# Substitutions in an antibody Fv directed at a ribonuclease P protein

The target is the protein component of ribonuclease P from Chloroflexota, part of the enzyme that processes the 5′ ends of precursor tRNAs. The site spans a β-sheet face and neighboring helices and loops, with hydrophobic residues bordered by charged ones.

Target sequence: MRQPLTLTKKADYFSVYQRGKVWRGALIVVRTLPTGLGSTRYGLSVSKKVGNAVIRNRLKRLLREIMRLQVIKPGWDIVFIAQPEAAGADYHELKNSVARLLGQAQLLMNDDKTVNPRFD

Starting Fv: VH: QVQLVQSGAEVKKPGASVKVSCKASGYTDTEYFIHWVRQAPGQGLEWMGRILVNLNIKKYAPRLQDRVTMTRDTSTSTVYMELSSLRSEDTAVYYCARAEVEQGEIFYWGQGTTVTVSS VL: DVVMTQSPLSLPVTLGQPASISCKSSQSLEEFPIPQKLNWFQQRPGQSPRRLIYEVSNRSSGVPDRFSGSGSGTDFTLKISRVEAEDVGVYYCMQSTHLPFTFGQGTRLEIK

Co-folded model of the target and the binder:
């Protein structure tokens, strides 16, 4: 299975926040933390500054759909943080943002030739 | 070497509108914002809003949202800020500023455009 | 709106001496899991502002290492370890965590 699992524990979210590397996009910020576990897990953070409950729930549904289709390397905890502009983005714009950030983080399967470490 | 070049100074009467342009050179294909920030004479800086240029997504300061409009023309790499229903307190230097997401918020500033609102 | 309060508002400094500028926000800039978005800008006389520090403590490219930023939550500080003549100008903190984004009132640094 290459579908990522979800982060469920508050402590695991905090570990990613405190120790995870940051990958910045205009719609989404991603934090990534290697875990040494056999699977990759992800969490979503969509704060009230992004919008009302309808907007936030829509964004969460879109991001879960995008992540269900992603093929990701095992051994990572990942947190996706929606930015205020994400409220105005459609599915394809969000998908492209997620794919680009995961590619920058070298987390996509078959992603070995796209290294451009602007953060190194 | 991104450079932001703004349109020239304007003198307006109360009730009019002003449209300031901000042209970018040294384009990259990274995501970026253009912010608009103004500075009244002898005063500090006030954030007016920003546009995510590649997706045309805008956020305005709530105090100005009924009077400010930001637009883009991708063919000329130009962003516009229009402020309507001008008042004397809108007299200020108006700056555009570019924020490249990968390098943090606001990084490059334009030279400023003086807008004077007087009867 | 988040109010950013700078102190002092006027800062006369002897050349070669340290300078310190405080910036306090009316709300915490911590927002898990987002990095704190506290920026420092310098505006030299007659010029546009330029960024010195982003995300509390990161120096922008080309900014001398005598400039440093620190702080967390509601309390932030810009330090200049040895003031030089070119440092004259107005310094602004800015938060970009909460909409609308807001600046401090500015601190005017002058050589006495």

No experimental measurements are involved, and all structures and binding effects are computational predictions. Numbering is sequential along each chain rather than by an antibody scheme. Antibody residues carry the prefix VH or VL, and unprefixed residues belong to the target. Each round is compared with the parent sequence, the best design up to that point.

In the starting model, CDR-L1 lies against F14, Y17 and I81, while the VH loops surround A26 and E85. Salt bridges join VH E31 to R100, VH R50 to E85, VL E31 to K49 and VL E55 to R24.

## CDR-L1 and the surface around I81

Round 1 introduces VL P33L, and with it in place, predicted binding is much stronger than for the starting design. The leucine keeps the proline's contacts with Y17 and I81 and its backbone hydrogen bond to R31. It also reaches Y13, although VL F32 loses contact with F14. A longer aliphatic side chain probably fills this hydrophobic surface better. The variant becomes the parent sequence.

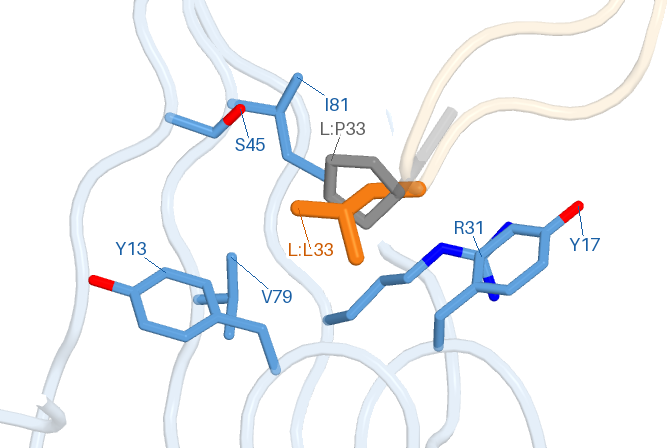
VL P33L near Y13, Y17, R31 and I81, with the old side chain in gray, the new one in orange and target residues in blue. Each close-up shows one of several predicted models, with close polar atoms joined by dashes; the discussion ignores those that don't recur across predictions.

In round 2, VH I57T/VL I34K is flagged for a predicted loss of affinity. VH I57 rests against E85, G88 and A89, whereas the smaller threonine only grazes E85. VL K34 stays on I81 and adds a hydrogen bond to Q83, and another forms between VH E102 and Q104. These bonds may not repay the lost packing or the cost of a charge beside I81, but the two substitutions cannot be separated. Neither is kept.

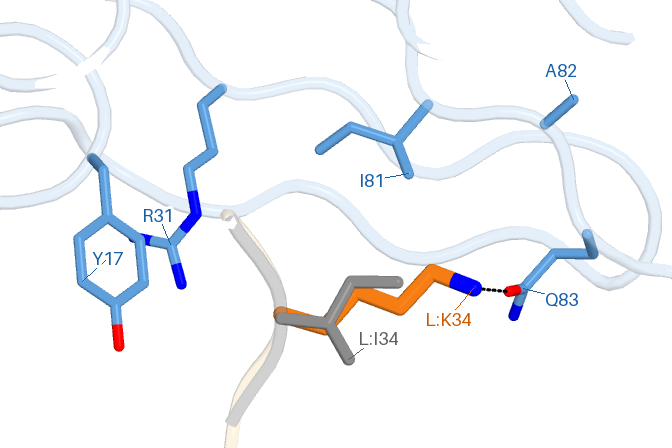
VL I34K with Y17, R31, I81 and Q83.

When it comes to VL L33D in round 3, modelled binding gets worse. Aspartate retains the contacts with Y17, I81 and R31 and gains a hydrogen bond to S45, but no longer reaches Y13. Stripping water from a carboxylate on this largely nonpolar surface probably costs more than the new bond returns. VL L33 stays.

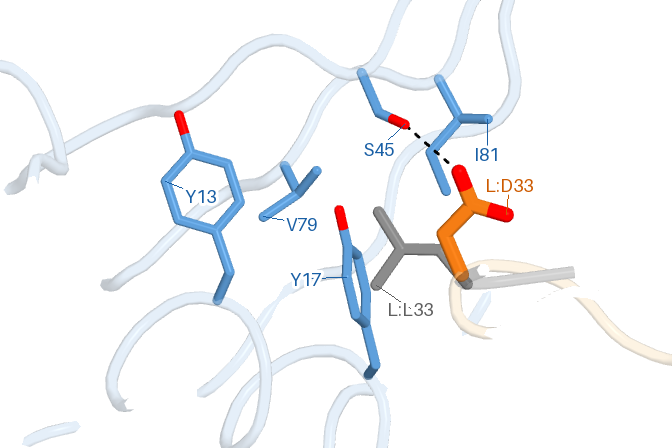
VL L33D among Y13, Y17, S45, V79 and I81.

In terms of predicted binding, the VL E30V/I34L variant of round 4 is improved. VL L34 adds V29 to the I81 contact made by isoleucine, and VL V30 brushes Y17 where glutamate had no stable partner. Nearby, VL L33 exchanges Y13 for V79 and VL F32 settles against Y17, while VH E102 gains a hydrogen bond to Q104. A closer fit to the sheet is a plausible cause, though neither substitution is tested alone. Both are carried forward.

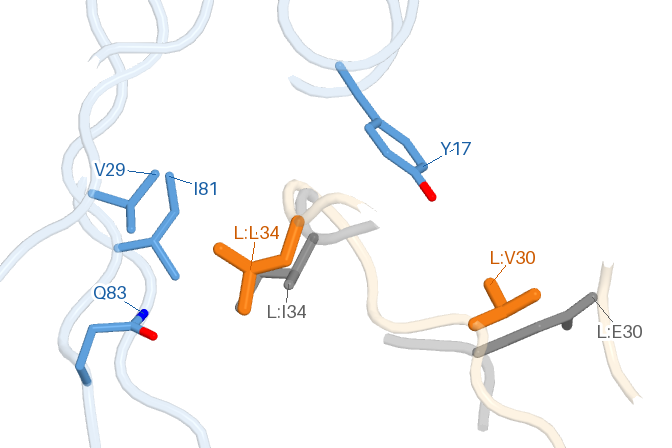
VL E30V/I34L with Y17, V29, I81 and Q83.

## The VH loops around A26, E85 and R100

With VH F33Y/R50K in place in round 5, computed binding is stronger than for the parent sequence. VH F33 lies against A26 and E85, whereas the tyrosine leaves A26 and both contacts and hydrogen-bonds to E85. VH K50 preserves the arginine's salt bridge to the same residue. A hydroxyl donor suits this carboxylate and may explain the gain, but its contribution is not isolated. The pair enters the parent sequence.

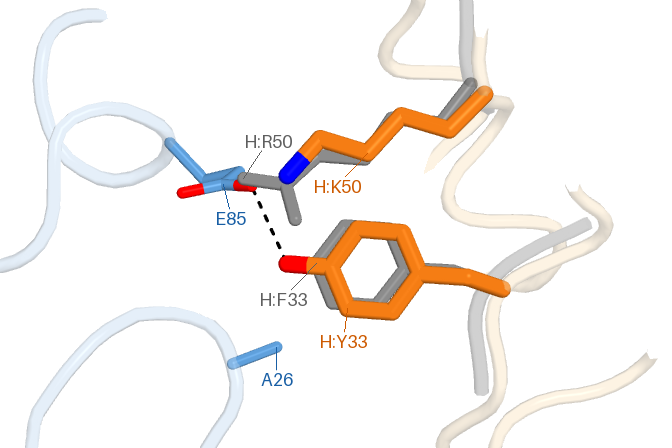
VH F33Y/R50K beside A26 and E85.

Round 6 tests VH V101W/VL P35Q, and the prediction flags a large loss of affinity. VH V101 fits against R24, G25 and A26, but tryptophan makes only marginal contact with R24. VL Q35 gives up the proline's packing against V22 for glancing contacts with Y17, R24 and R31. VL E31 and VL F32 also lose their hold on Y17, and VH E102 its bond to Q104. One or both positions appear to need a compact residue, and the pair is discarded.

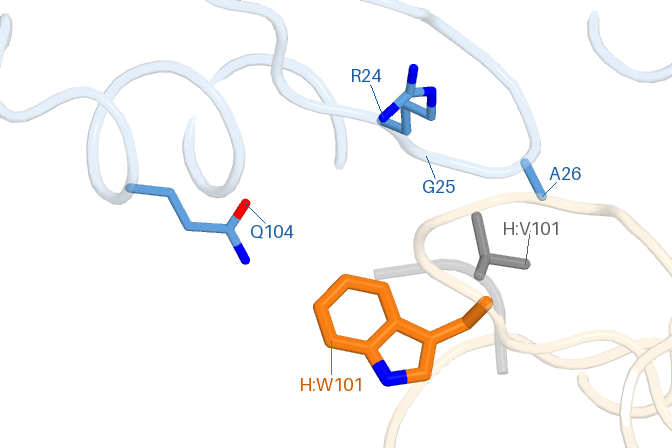
VH V101W with R24, G25, A26 and Q104.

As for VH E31R/E102L in round 7, expected binding gets much worse. In the parent sequence both glutamates form salt bridges with R100, while VH E31 also hydrogen-bonds to the A26 backbone and VH E102 to Q104. All of these bonds disappear. VH R31 contacts F119 and D120 but brings a positive charge close to R100, and VH L102 only skims the target. Losing the acidic partners of R100 is the likely cause, and both glutamates are retained.

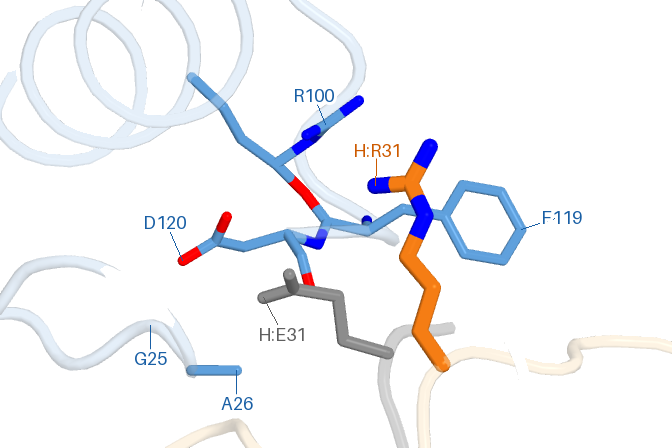
VH E31R with A26, R100, F119 and D120.

The VH L55G variant of round 8 is impaired in predicted binding. Leucine makes a hydrophobic contact with L27, and glycine has no persistent contact with the target. The missing side chain offers a simple explanation, and added flexibility in CDR-H2 may contribute. The leucine is kept.

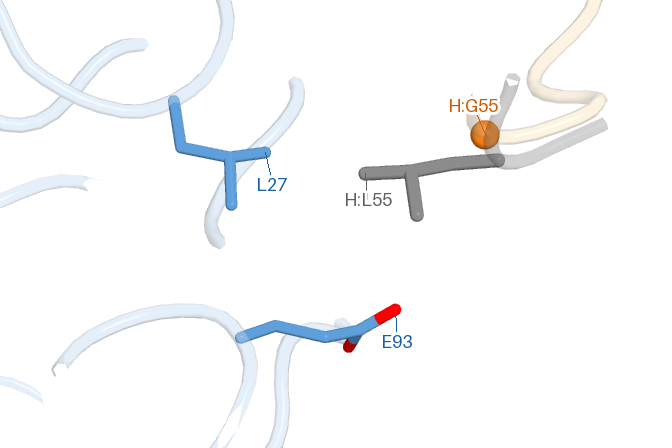
VH L55G near L27 and E93.

With VH Y33D/E102R in round 9, binding is predicted to be weaker than for the parent sequence. VH D33 loses the tyrosine's packing and hydrogen bond with E85. VH R102 lies against Q104, but replaces the salt bridge to R100 with a close approach of like charges. Each new residue carries the same charge as the former partner of its position, so either could be responsible. Neither is adopted.

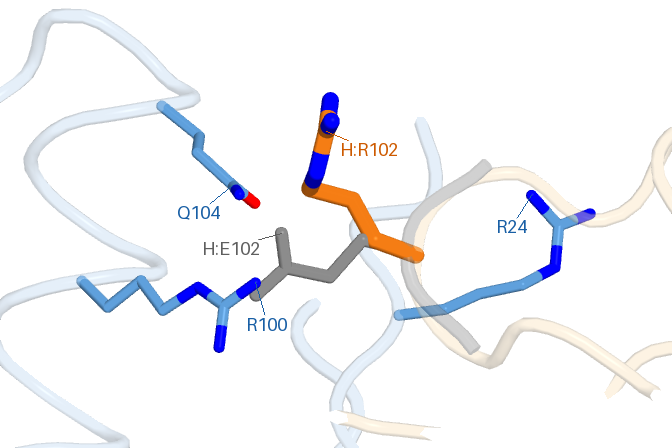
VH E102R with R24, R100 and Q104.

## CDR-L1 and the helix bearing Y13, F14 and Y17

In round 10, VL F32V is flagged for a computed drop in affinity. Phenylalanine nestles against Y13, F14 and Y17, whereas valine makes only a faint contact with S45. The backbone hydrogen bond between VL E31 and Y17 and the contact of VL L33 with V79 also vanish, suggesting that the ring helps seat the surrounding loop. VL F32 remains.

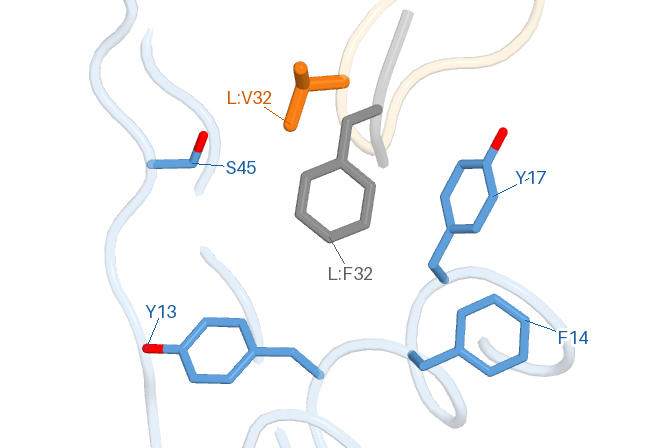
VL F32V with Y13, F14, Y17 and S45.

Turning to VH I106S/VL L33F in round 11, modelled binding gets worse. Neither residue at VH position 106 makes steady contact with the target. VL F33 keeps the leucine's contacts and adds Y13 and S45, while VL F32 loses Y13. The adjacent rings may compete for space, or the serine may affect CDR-H3 indirectly, but the contacts do not settle the cause. The parent sequence is unchanged.

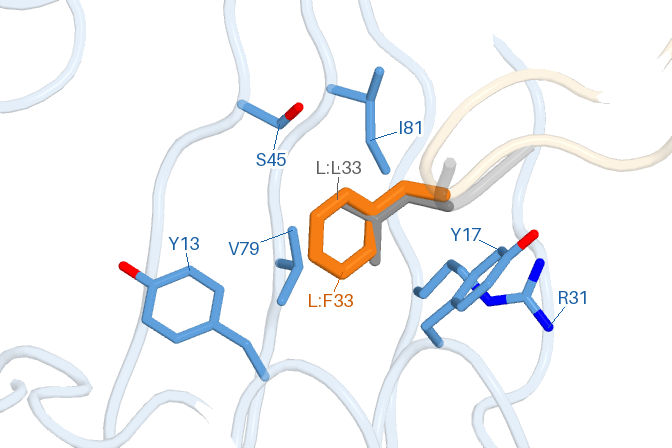
VL L33F among Y13, Y17, S45, V79 and I81.

## VH contacts with E85 and R100

In predicted binding, the VH K50R/I106K variant of round 12 is improved. Arginine, the starting residue at VH position 50, maintains the lysine's salt bridge with E85. VH L52 regains contact with E85, and VH V101 loses contact with R24. VH K106, like the isoleucine, has no stable target partner. The guanidinium group may suit E85 better, but an indirect effect of VH K106 cannot be excluded. Both substitutions are carried forward.

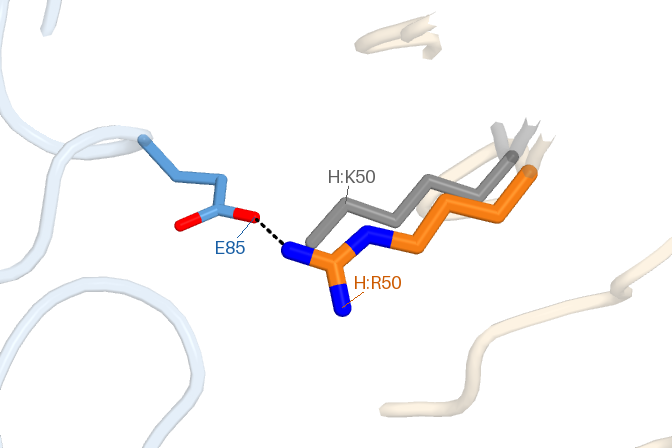
VH K50R beside E85.

With VH E102Q in place in round 13, expected binding is weaker than for the parent sequence. Glutamine loses the salt bridge to R100 and the hydrogen bond to Q104, and only brushes these residues and R24. CDR-L1 also loses contacts with Y17 and V79 while gaining contact with Y13. Because the two side chains are nearly the same size, this single substitution points to the value of the negative charge. VH E102 is retained.

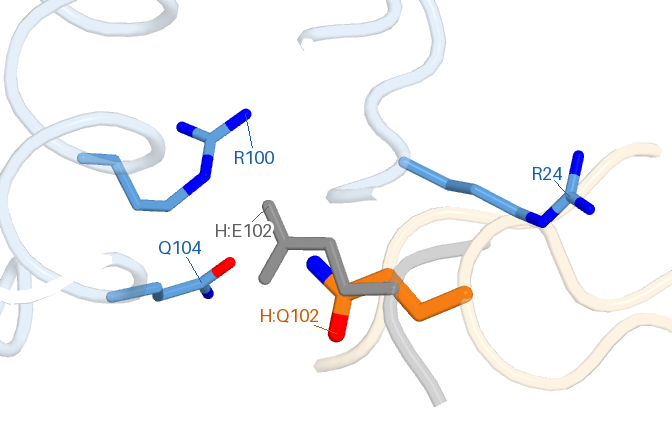
VH E102Q with R24, R100 and Q104.

## CDR-L1 at Y17 and V29

Round 14 tests VL V30L/L34T, for which the prediction flags reduced affinity. VL L30 lacks even the valine's light contact with Y17. VL T34 forms a backbone hydrogen bond with Y17 but gives up the leucine's packing against V29 and I81. The neighboring residues shift, gaining packing against K10, Y13 and K49 while losing their own contacts with Y17 through VL E31 and VL F32, as well as the bond to R31. Threonine may be too small and polar for the sheet, although its effect is not isolated. Neither substitution is kept.

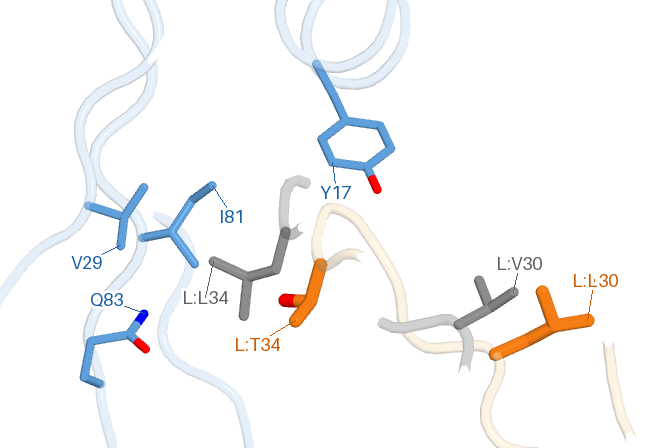
VL V30L/L34T with Y17, V29, I81 and Q83.

## The interface as a whole

The best design of the series is the round 12 variant, which differs from the start by VH F33Y/I106K and VL E30V/P33L/I34L. Its predicted binding is much stronger than that of the starting design, and its interface is modelled with confidence.

Final Fv: VH: QVQLVQSGAEVKKPGASVKVSCKASGYTDTEYYIHWVRQAPGQGLEWMGRILVNLNIKKYAPRLQDRVTMTRDTSTSTVYMELSSLRSEDTAVYYCARAEVEQGEKFYWGQGTTVTVSS VL: DVVMTQSPLSLPVTLGQPASISCKSSQSLVEFLLPQKLNWFQQRPGQSPRRLIYEVSNRSSGVPDRFSGSGSGTDFTLKISRVEAEDVGVYYCMQSTHLPFTFGQGTRLEIK

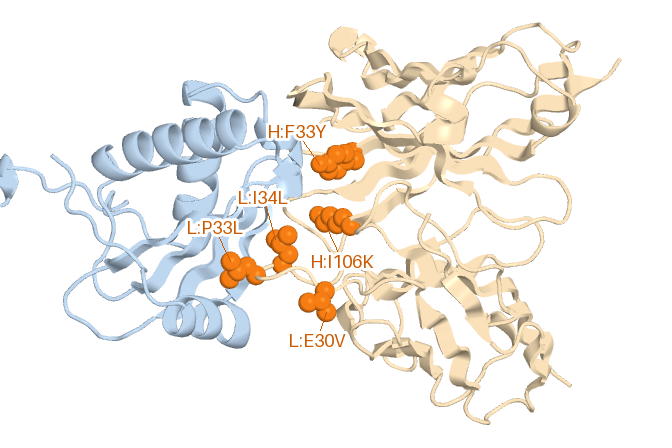
The final complex, with the target in pale blue, the Fv in pale orange and side chains that differ from the start as orange spheres.

The predictions favor a hydrophobic CDR-L1 tip, with an aromatic residue at VL position 32 against Y13, F14 and Y17, and leucines at VL positions 33 and 34 over V29, V79 and I81. Around this patch they favor complementary polar groups: VH E31 and VH E102 for R100, and VH Y33 with a basic residue at VH position 50 for E85. VH L55 covers L27, while the compact VH V101 and VL P35 fit against G25–A26 and V22, respectively. Support is most direct for VL F32, VL L33, VH L55 and VH E102, whose positions are each varied alone.

The predictions disfavor charged or polar residues on the hydrophobic sheet, like charges facing R100 or E85, trimming of VL F32 or VH L55, and possibly bulk at VH position 101. Variants that gain a hydrogen bond while giving up hydrophobic packing can still be predicted to bind more weakly, so a new contact should be weighed against what it displaces.